Reworking a minibinder against a penicillin-binding transpeptidase domain

The surface this binder covers is a stretch of beta sheet with helices on either side, offering backbone hydrogen bonds, hydrophobic patches and several charged side chains. It belongs to a penicillin-binding transpeptidase domain-containing protein from Enterobacteriaceae, and the sequence here may be just one domain of it. All structures and binding outcomes below are computed predictions, not measured results.

Target sequence: LDGGIRISATEQISFLRKLYHNKLHVSERSQRIVKQAMLTEANGDYIIRAKTGYSTRIEPKIGWWVGWVELDDNVWFFAMNMDMPTSDCLGLRQAITKEVLKQEKIIP

Starting binder, 72 residues: MSITLVIIQPDDDDDDDDDERKGRIIQYIVRLPPDGGSGTVRIKRGERASPPLLKLVEKIMKIAEKLARKAQ

Predicted structure:
């Protein structure tokens, strides 16, 4: 899907909401397996399930991180993308996203 | 440099609505010129005021500056 660059953050969140609720046109088992593989961080405060991406075929190179945060009985879906001039910046996908989540009081 | 981040909390009664943009939406769009000059930040929120815009812009610009230096 070269459209990783061409899919808006809002469209990615739409897909994620369907996956969260097992509403994609694949088996429920397959969706649960994907969500298990998405597990990125779990602690006593929250769980993050997410997927990274790095599109380098066309300039500008784009990094992205899409997923959700589970905290208490709430879920917050997120999708981010950013220019990625060098792979040394890949960690900033998560760092920027988590800092905004903190500023918005979604995570501690 | 360009950063886009969208965060959505679905409505309480949104059990299978795949028309998705219903709910509380927080959207950050940051555009910075290559030389680190002034940038723009757009924030769209559904029902609530967010933290003061200036502090958030400063924090995002700090992160973007780190990105630009690492690209050197």
């Amino acid at each position: 899907l070269d459209g990783g660059i061409r899919i808006s953050a809002t469209e990615q969140i739409s897909f994620l909401r369907k996956l969260y609720h097992n509403k994609l046109h694949v088996s429920e088992r397959s969706q649960r397996i994907v969500k298990q593989a998405m597990l990125t961080e779990a602690n006593g405060d929250y769980i993050i399930r997410a997927k990274t991406g790095y599109s380098t075929r066309i300039e500008p190179k784009i990094g992205w991180w899409v997923g959700w945060v589970e905290l208490d009985d709430n879920v917050w879906f997120f999708a981010m993308n950013m220019d990625m001039p060098t792979s040394d910046c890949l960690g900033l996908r998560q760092a920027i996203t988590k800092e905004v989540l903190k500023q918005e009081k979604i995570i501690p | 440099m360009s950063i886009t981040l969208v965060i959505i909390q679905p409505d309480d009664d949104d059990d299978d609505d795949d028309d998705e943009r219903k709910g509380r939406i927080i959207q950050y769009i940051v555009r910075l010129p290559p030389d680190g000059g002034s940038g723009t930040v757009r924030i769209k929120r559904g029902e609530r005021a967010s933290p003061p815009l200036l502090k958030l812009v400063e924090k995002i610009m700090k992160i973007a500056e780190k990105l630009a230096r690492k690209a050197q």

The binder's first strand pairs with the target's backbone from F77 to D83. Its other two strands reach target E104, its helix lies along target residues C89 to Q103, and an acidic loop follows the first strand. Each step makes one or two swaps in the baseline, meaning the best design so far, and is judged against it.

Step 1 swaps I to F at position 8, in the first strand, and is favored by the calculation. The isoleucine rests against target I13 and makes a backbone hydrogen bond with target F77. Phenylalanine keeps both interactions and adds packing against the target's R17 and F77, so the ring probably fills space that the smaller side chain leaves open. F8 joins the baseline.

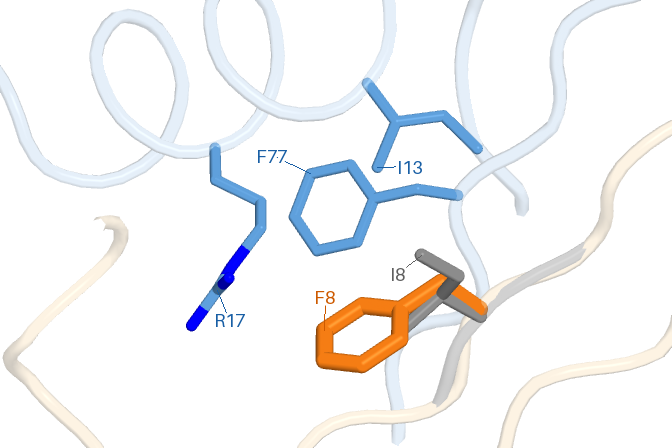
I to F at position 8, with the old side chain in gray, the new one in orange, and target I13, R17 and F77 in blue. In every panel, a dashed line is a polar contact in that particular model; a bond that most other predictions lack is treated as absent in the text.

Step 2, T to S at position 4, leaves the calculation indifferent. Either residue pairs this part of the first strand with target N81 through the backbone, which apparently does not need threonine's methyl group. T4 stays.

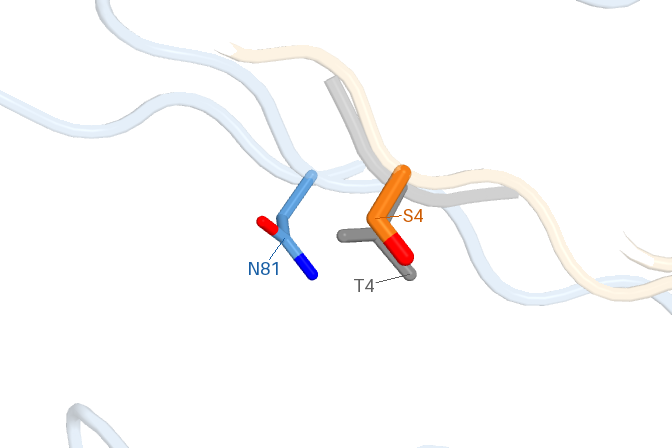
T to S at position 4, beside target N81.

Step 3 combines D to S at position 17 with I to K at position 26, and the pair is disfavored. In the loop, the aspartate has no stable target contact, while serine gains a backbone hydrogen bond to target R17. In the second strand, lysine replaces packing against target E104 with a salt bridge. An exposed ion pair may be poor compensation for lost packing, but either swap could be responsible. Both are dropped.

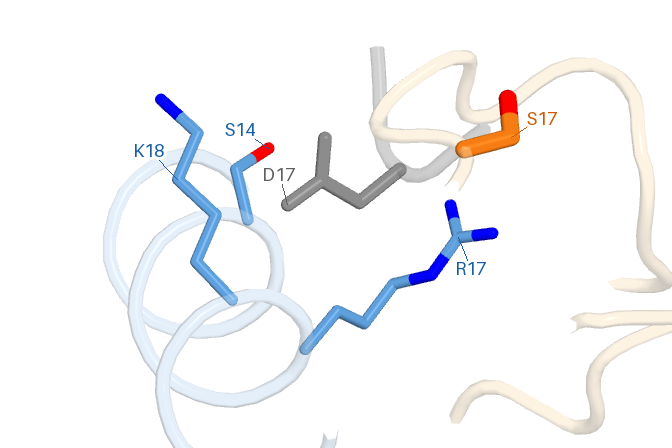
D to S at position 17, near target S14, R17 and K18.

In step 4, A to S at position 71 is neither favored nor disfavored. Neither residue holds a lasting target contact from this end of the helix, and binder L67 losing touch with target C89 carries no evident cost. The baseline keeps alanine.

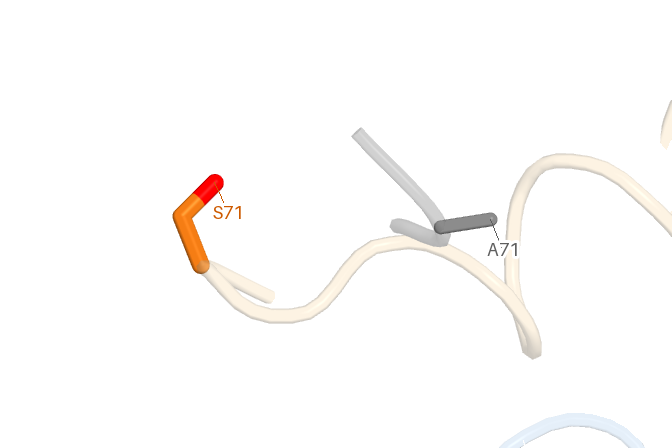
A to S at position 71, with the old binder overlaid on the new pose and no target residue near enough to draw.

Step 5 is D to P at position 17, which the calculation favors. Where aspartate makes no lasting contact, proline lies against target R17, K18 and K23, and its backbone hydrogen bonds to target S14 and R17. Its neighbors engage too: binder D18 gains a hydrogen bond to target S14 and a salt bridge with target K18, and the backbone of binder D19 reaches target R17. Proline restricts backbone rotation, so it plausibly settles the acidic loop against this basic patch. It is carried forward.

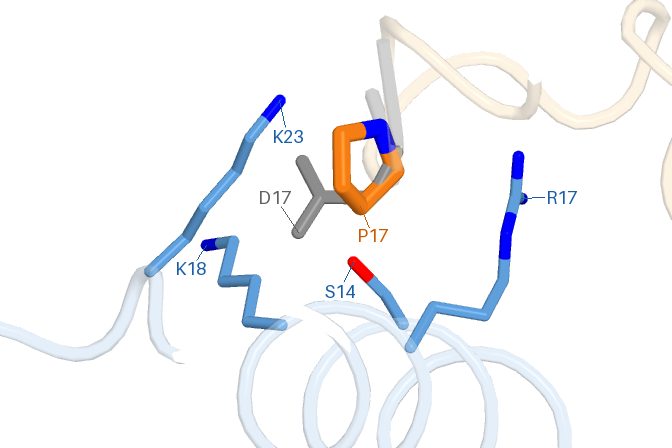
D to P at position 17, with target S14, R17, K18 and K23.

Step 6 makes F to L at position 8 and P to I at position 17, and the calculation disfavors the result. Leucine keeps the backbone pairing but no longer packs against target F77. Isoleucine still touches target K18 and K23 but lacks proline's backbone hydrogen bonds, and binder D18 lets go of target S14. Hydrophobic character alone seems insufficient, although the two effects cannot be separated. F8 and P17 remain.

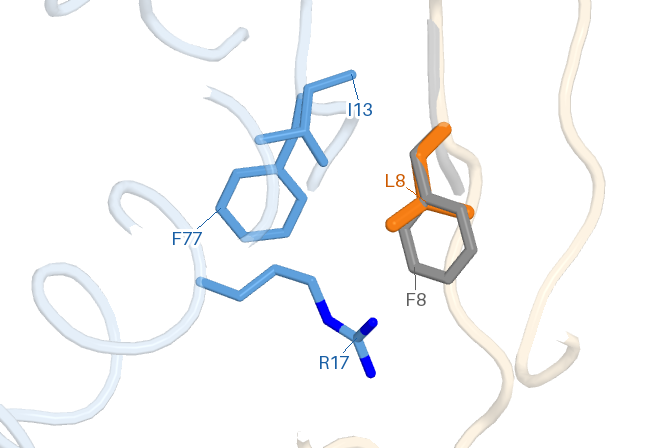
F to L at position 8, among target I13, R17 and F77.

Step 7 brings M to V at position 1 and P to S at position 33, and comes out favored. Methionine leans on target P85, whereas valine only grazes target D83, and loop position 33 has no regular target contact in either form. Elsewhere, binder I63 picks up target L92 and I96, and binder L67 regains target C89. The helix may be seating better, but the swapped residues' own contacts do not explain the gain. Both swaps are kept.

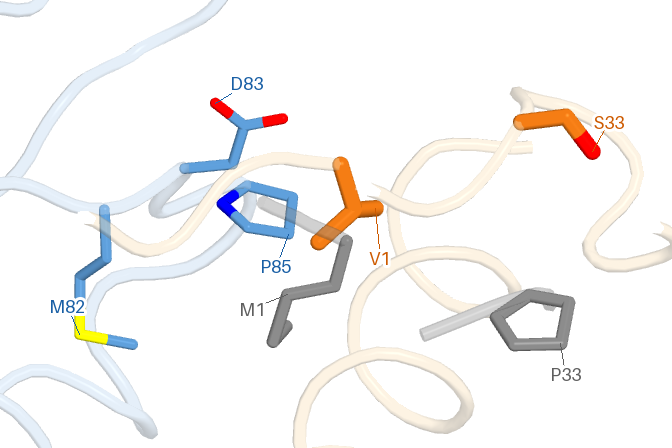
M to V at position 1 and P to S at position 33, with target M82, D83 and P85.

Step 8, L to S at position 53 plus L to T at position 67, is favored by the calculation. In the loop at 53, serine gives up most of leucine's contact with target Q103. In the helix, threonine sits against target C89 and L92, where leucine meets P85 and C89. Other contacts shift, with binder I63 moving from target L92 to A95 and binder K59 settling on target E99. Smaller side chains may let the helix lie more comfortably, and the two enter the baseline together.

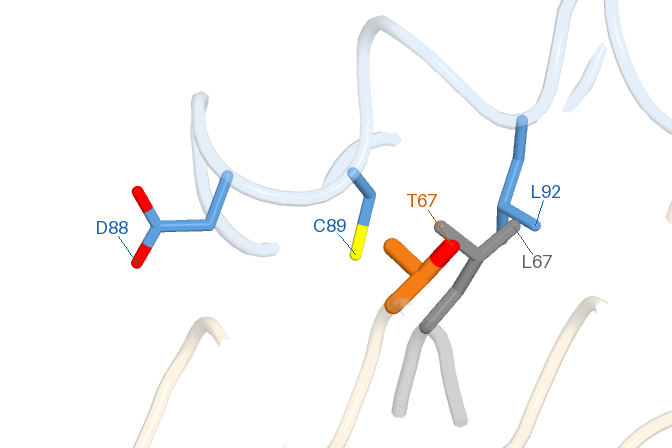
L to T at position 67, with the old binder overlaid on the new pose, near target D88, C89 and L92.

Step 9 tries F to Y at position 8 with R to Y at position 45, and the calculation has no real preference. Y8 keeps the ring's packing and adds a hydrogen bond to target R17. In the third strand, Y45 exchanges the salt bridge with target E104 for a hydrogen bond and packing. The swaps may each be neutral or may offset one another, and neither is adopted.

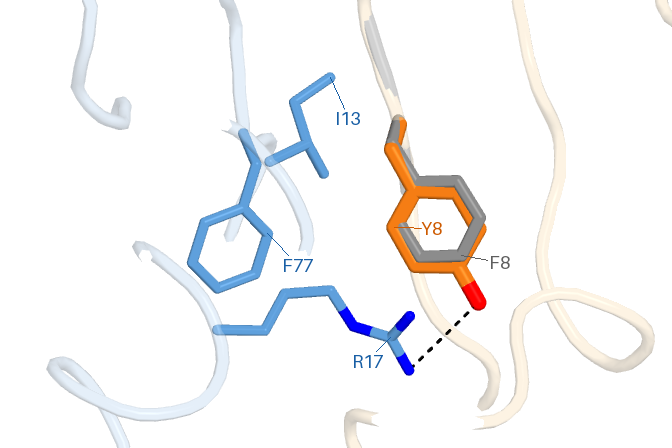
F to Y at position 8, alongside target I13, R17 and F77.

For step 10, S to P at position 2 and A to Y at position 64 are together favored. Proline preserves the backbone pairing with target D83 and packs against it, in place of serine's additional hydrogen bond. Lacking an amide hydrogen, proline often disrupts strands, but it may fit here because the strand is just beginning. In the helix, tyrosine rests on target L92, which alanine hardly reaches. Either could supply the gain, and both go forward.

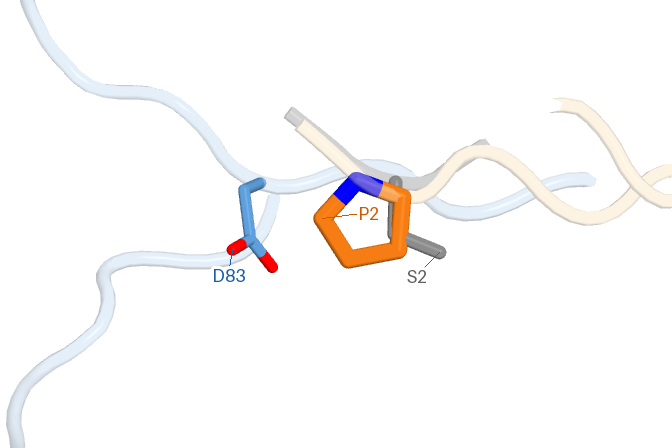
S to P at position 2, next to target D83.

Step 11, L to Q at position 5, is strongly disfavored by the calculation. From the middle of the first strand, leucine nestles among target M80, T97 and V100. Glutamine loses all of that, showing only a backbone hydrogen bond with target N81, and binder I7 comes off target W76. The likely reason is that a polar amide is costly to bury in such a nonpolar site. L5 stays.

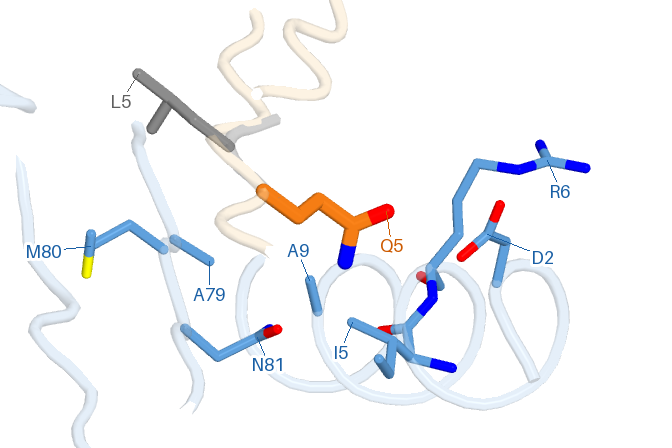
L to Q at position 5, with target residues including I5, A9, A79, M80 and N81.

Step 12 pairs E to F at position 20 with L to Q at position 56, and the calculation favors it. The loop glutamate has a salt bridge with target R6 and a hydrogen bond to target T10, while phenylalanine lies across the target's T10 and I13. In the helix, glutamine keeps leucine's packing against target Q103 and adds hydrogen bonds to it, so here an amide finds a polar partner. Both changes look chemically suitable, though their shares are unknown, and both join the baseline.

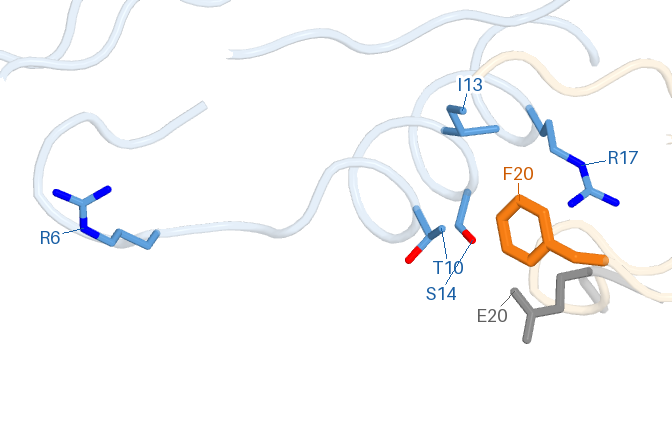
E to F at position 20, with target R6, T10, I13, S14 and R17.

In step 13, D to A at position 15 and D to S at position 18 come out about level with the baseline. Position 15 only brushes target K23 either way. Serine at 18 gives up the hydrogen bond to target S14 and the salt bridge with target K18, suggesting that these loop contacts are worth little, perhaps because water competes for them. The aspartates are retained.

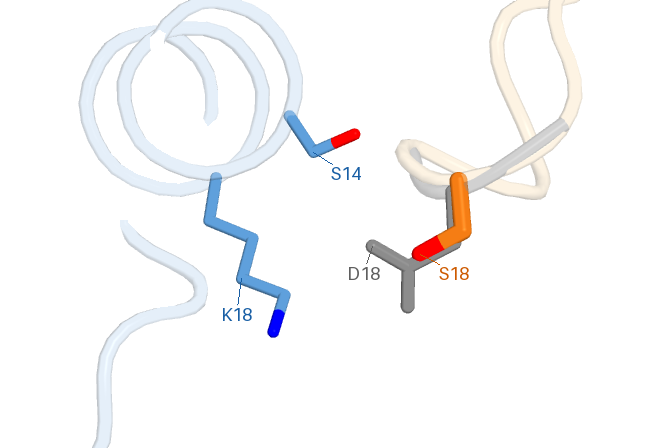
D to S at position 18, near target S14 and K18.

Step 14 swaps Y to R at position 28, in the second strand, and the calculation disfavors it heavily. Tyrosine packs against target V100 and E104 and hydrogen bonds to the latter. Arginine still touches V100, forms a salt bridge with E104 and hydrogen bonds to target Q103, but binder I63 and Y64 lose target A95 and L92, respectively. The rigid ring probably supports the local fit in a way that a flexible, charged chain cannot. Y28 stays.

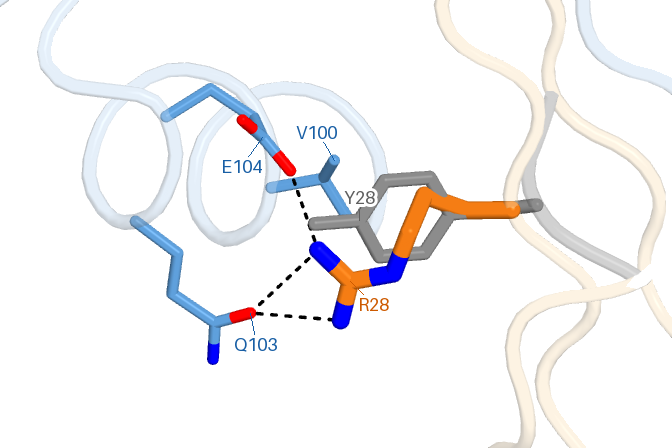
Y to R at position 28, facing target V100, Q103 and E104.

Step 15, D to E at position 14 with R to Q at position 45, is disfavored by a wide margin. The loop aspartate forms a salt bridge with target R17 and both packs against and hydrogen bonds to target H21. Glutamate, with the same charge but a longer reach, merely skims target K23. Glutamine at 45 loses target E104 altogether, unlike the tyrosine in step 9. Either loss could explain the drop, and both swaps are discarded.

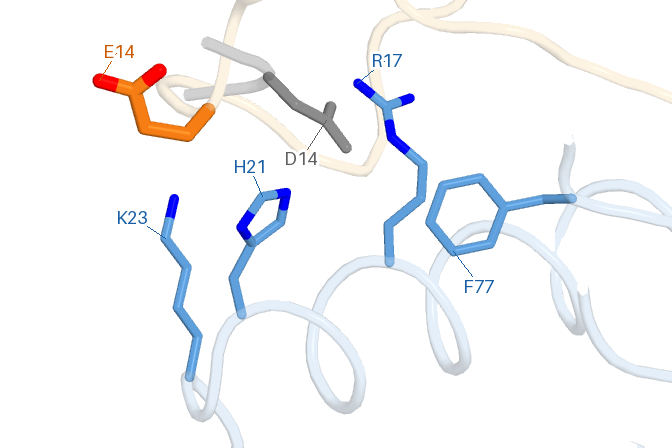
D to E at position 14, with target R17, H21, K23 and F77.

Step 16 makes T to A at position 4 and R to K at position 24, a combination that is sharply disfavored. Alanine keeps the backbone bond with target N81, and lysine in the second strand loses only a glancing contact with target W76, so the local contacts explain little. Alanine's weaker preference for strands might matter, as might shifts in the helix, where binder Q56 loses a hydrogen bond to target Q103. The baseline is unchanged.

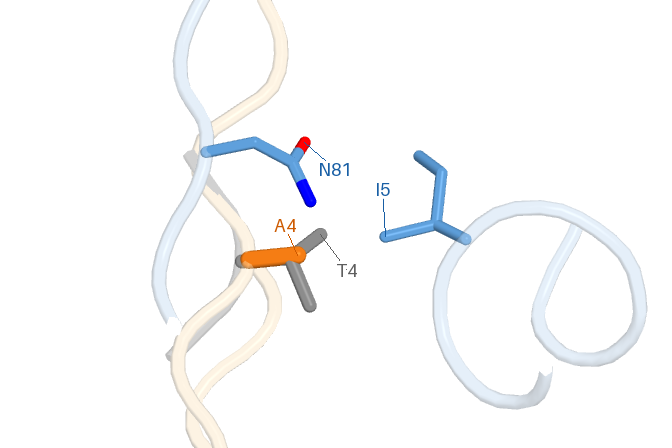
T to A at position 4, beside target I5 and N81.

With step 17, K to F at position 59, the design is strongly disfavored. Phenylalanine keeps lysine's contact with target E99 and adds target Q103, but binder Q56 loses its backbone hydrogen bond to Q103 and binder I63 leaves target A95. The ring may crowd the two helices, and it removes a positive charge beside a glutamate. K59 is kept.

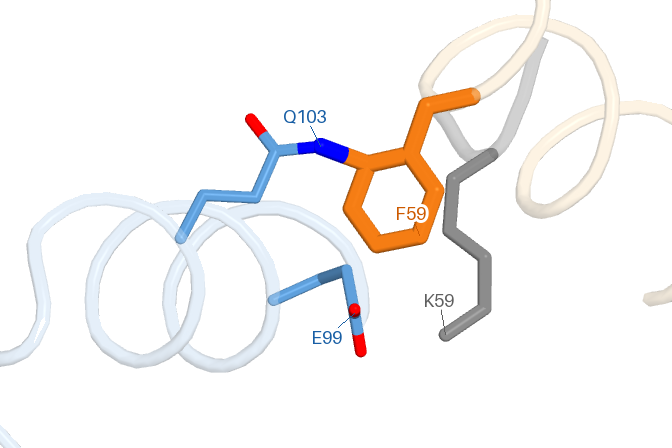
K to F at position 59, against target E99 and Q103.

The best design overall is the one from step 12, carrying the swaps of steps 1, 5, 7, 8, 10 and 12. The calculation favors it greatly over the start, and its interface is predicted with confidence.

Final binder: VPITLVIFQPDDDDDDPDDFRKGRIIQYIVRLSPDGGSGTVRIKRGERASPPSLKQVEKIMKIYEKTARKAQ

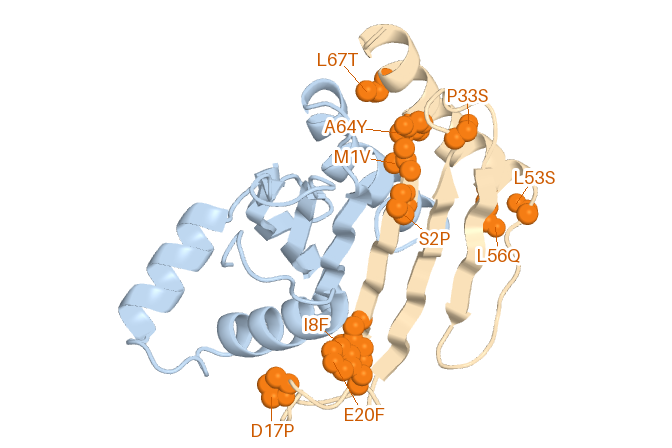
The whole final complex, with the target in pale blue, the binder in pale orange, and side chains that differ from the start as orange spheres.

For this target, the predictions favor a binder strand paired along target F77 to D83, with a hydrophobic leucine at position 5 and an aromatic ring at 8. In the loop they favor proline at 17 against the target's R17 and K18. The best design also has a short acidic residue at 14 and phenylalanine at 20, though both are tested only in paired swaps.

Around target E99 to E104, the predictions prefer tyrosine at binder position 28 and lysine at 59. Paired swaps further suggest a residue at 45 that can bond to target E104, glutamine at 56 for target Q103, and tyrosine at 64 and threonine at 67 against target L92. For predicted binding, avoid a polar residue at 5, arginine in place of the ring at 28, and a bulky aromatic at 59, and do not assume that mild-looking swaps at 4, 14 or 24 are harmless.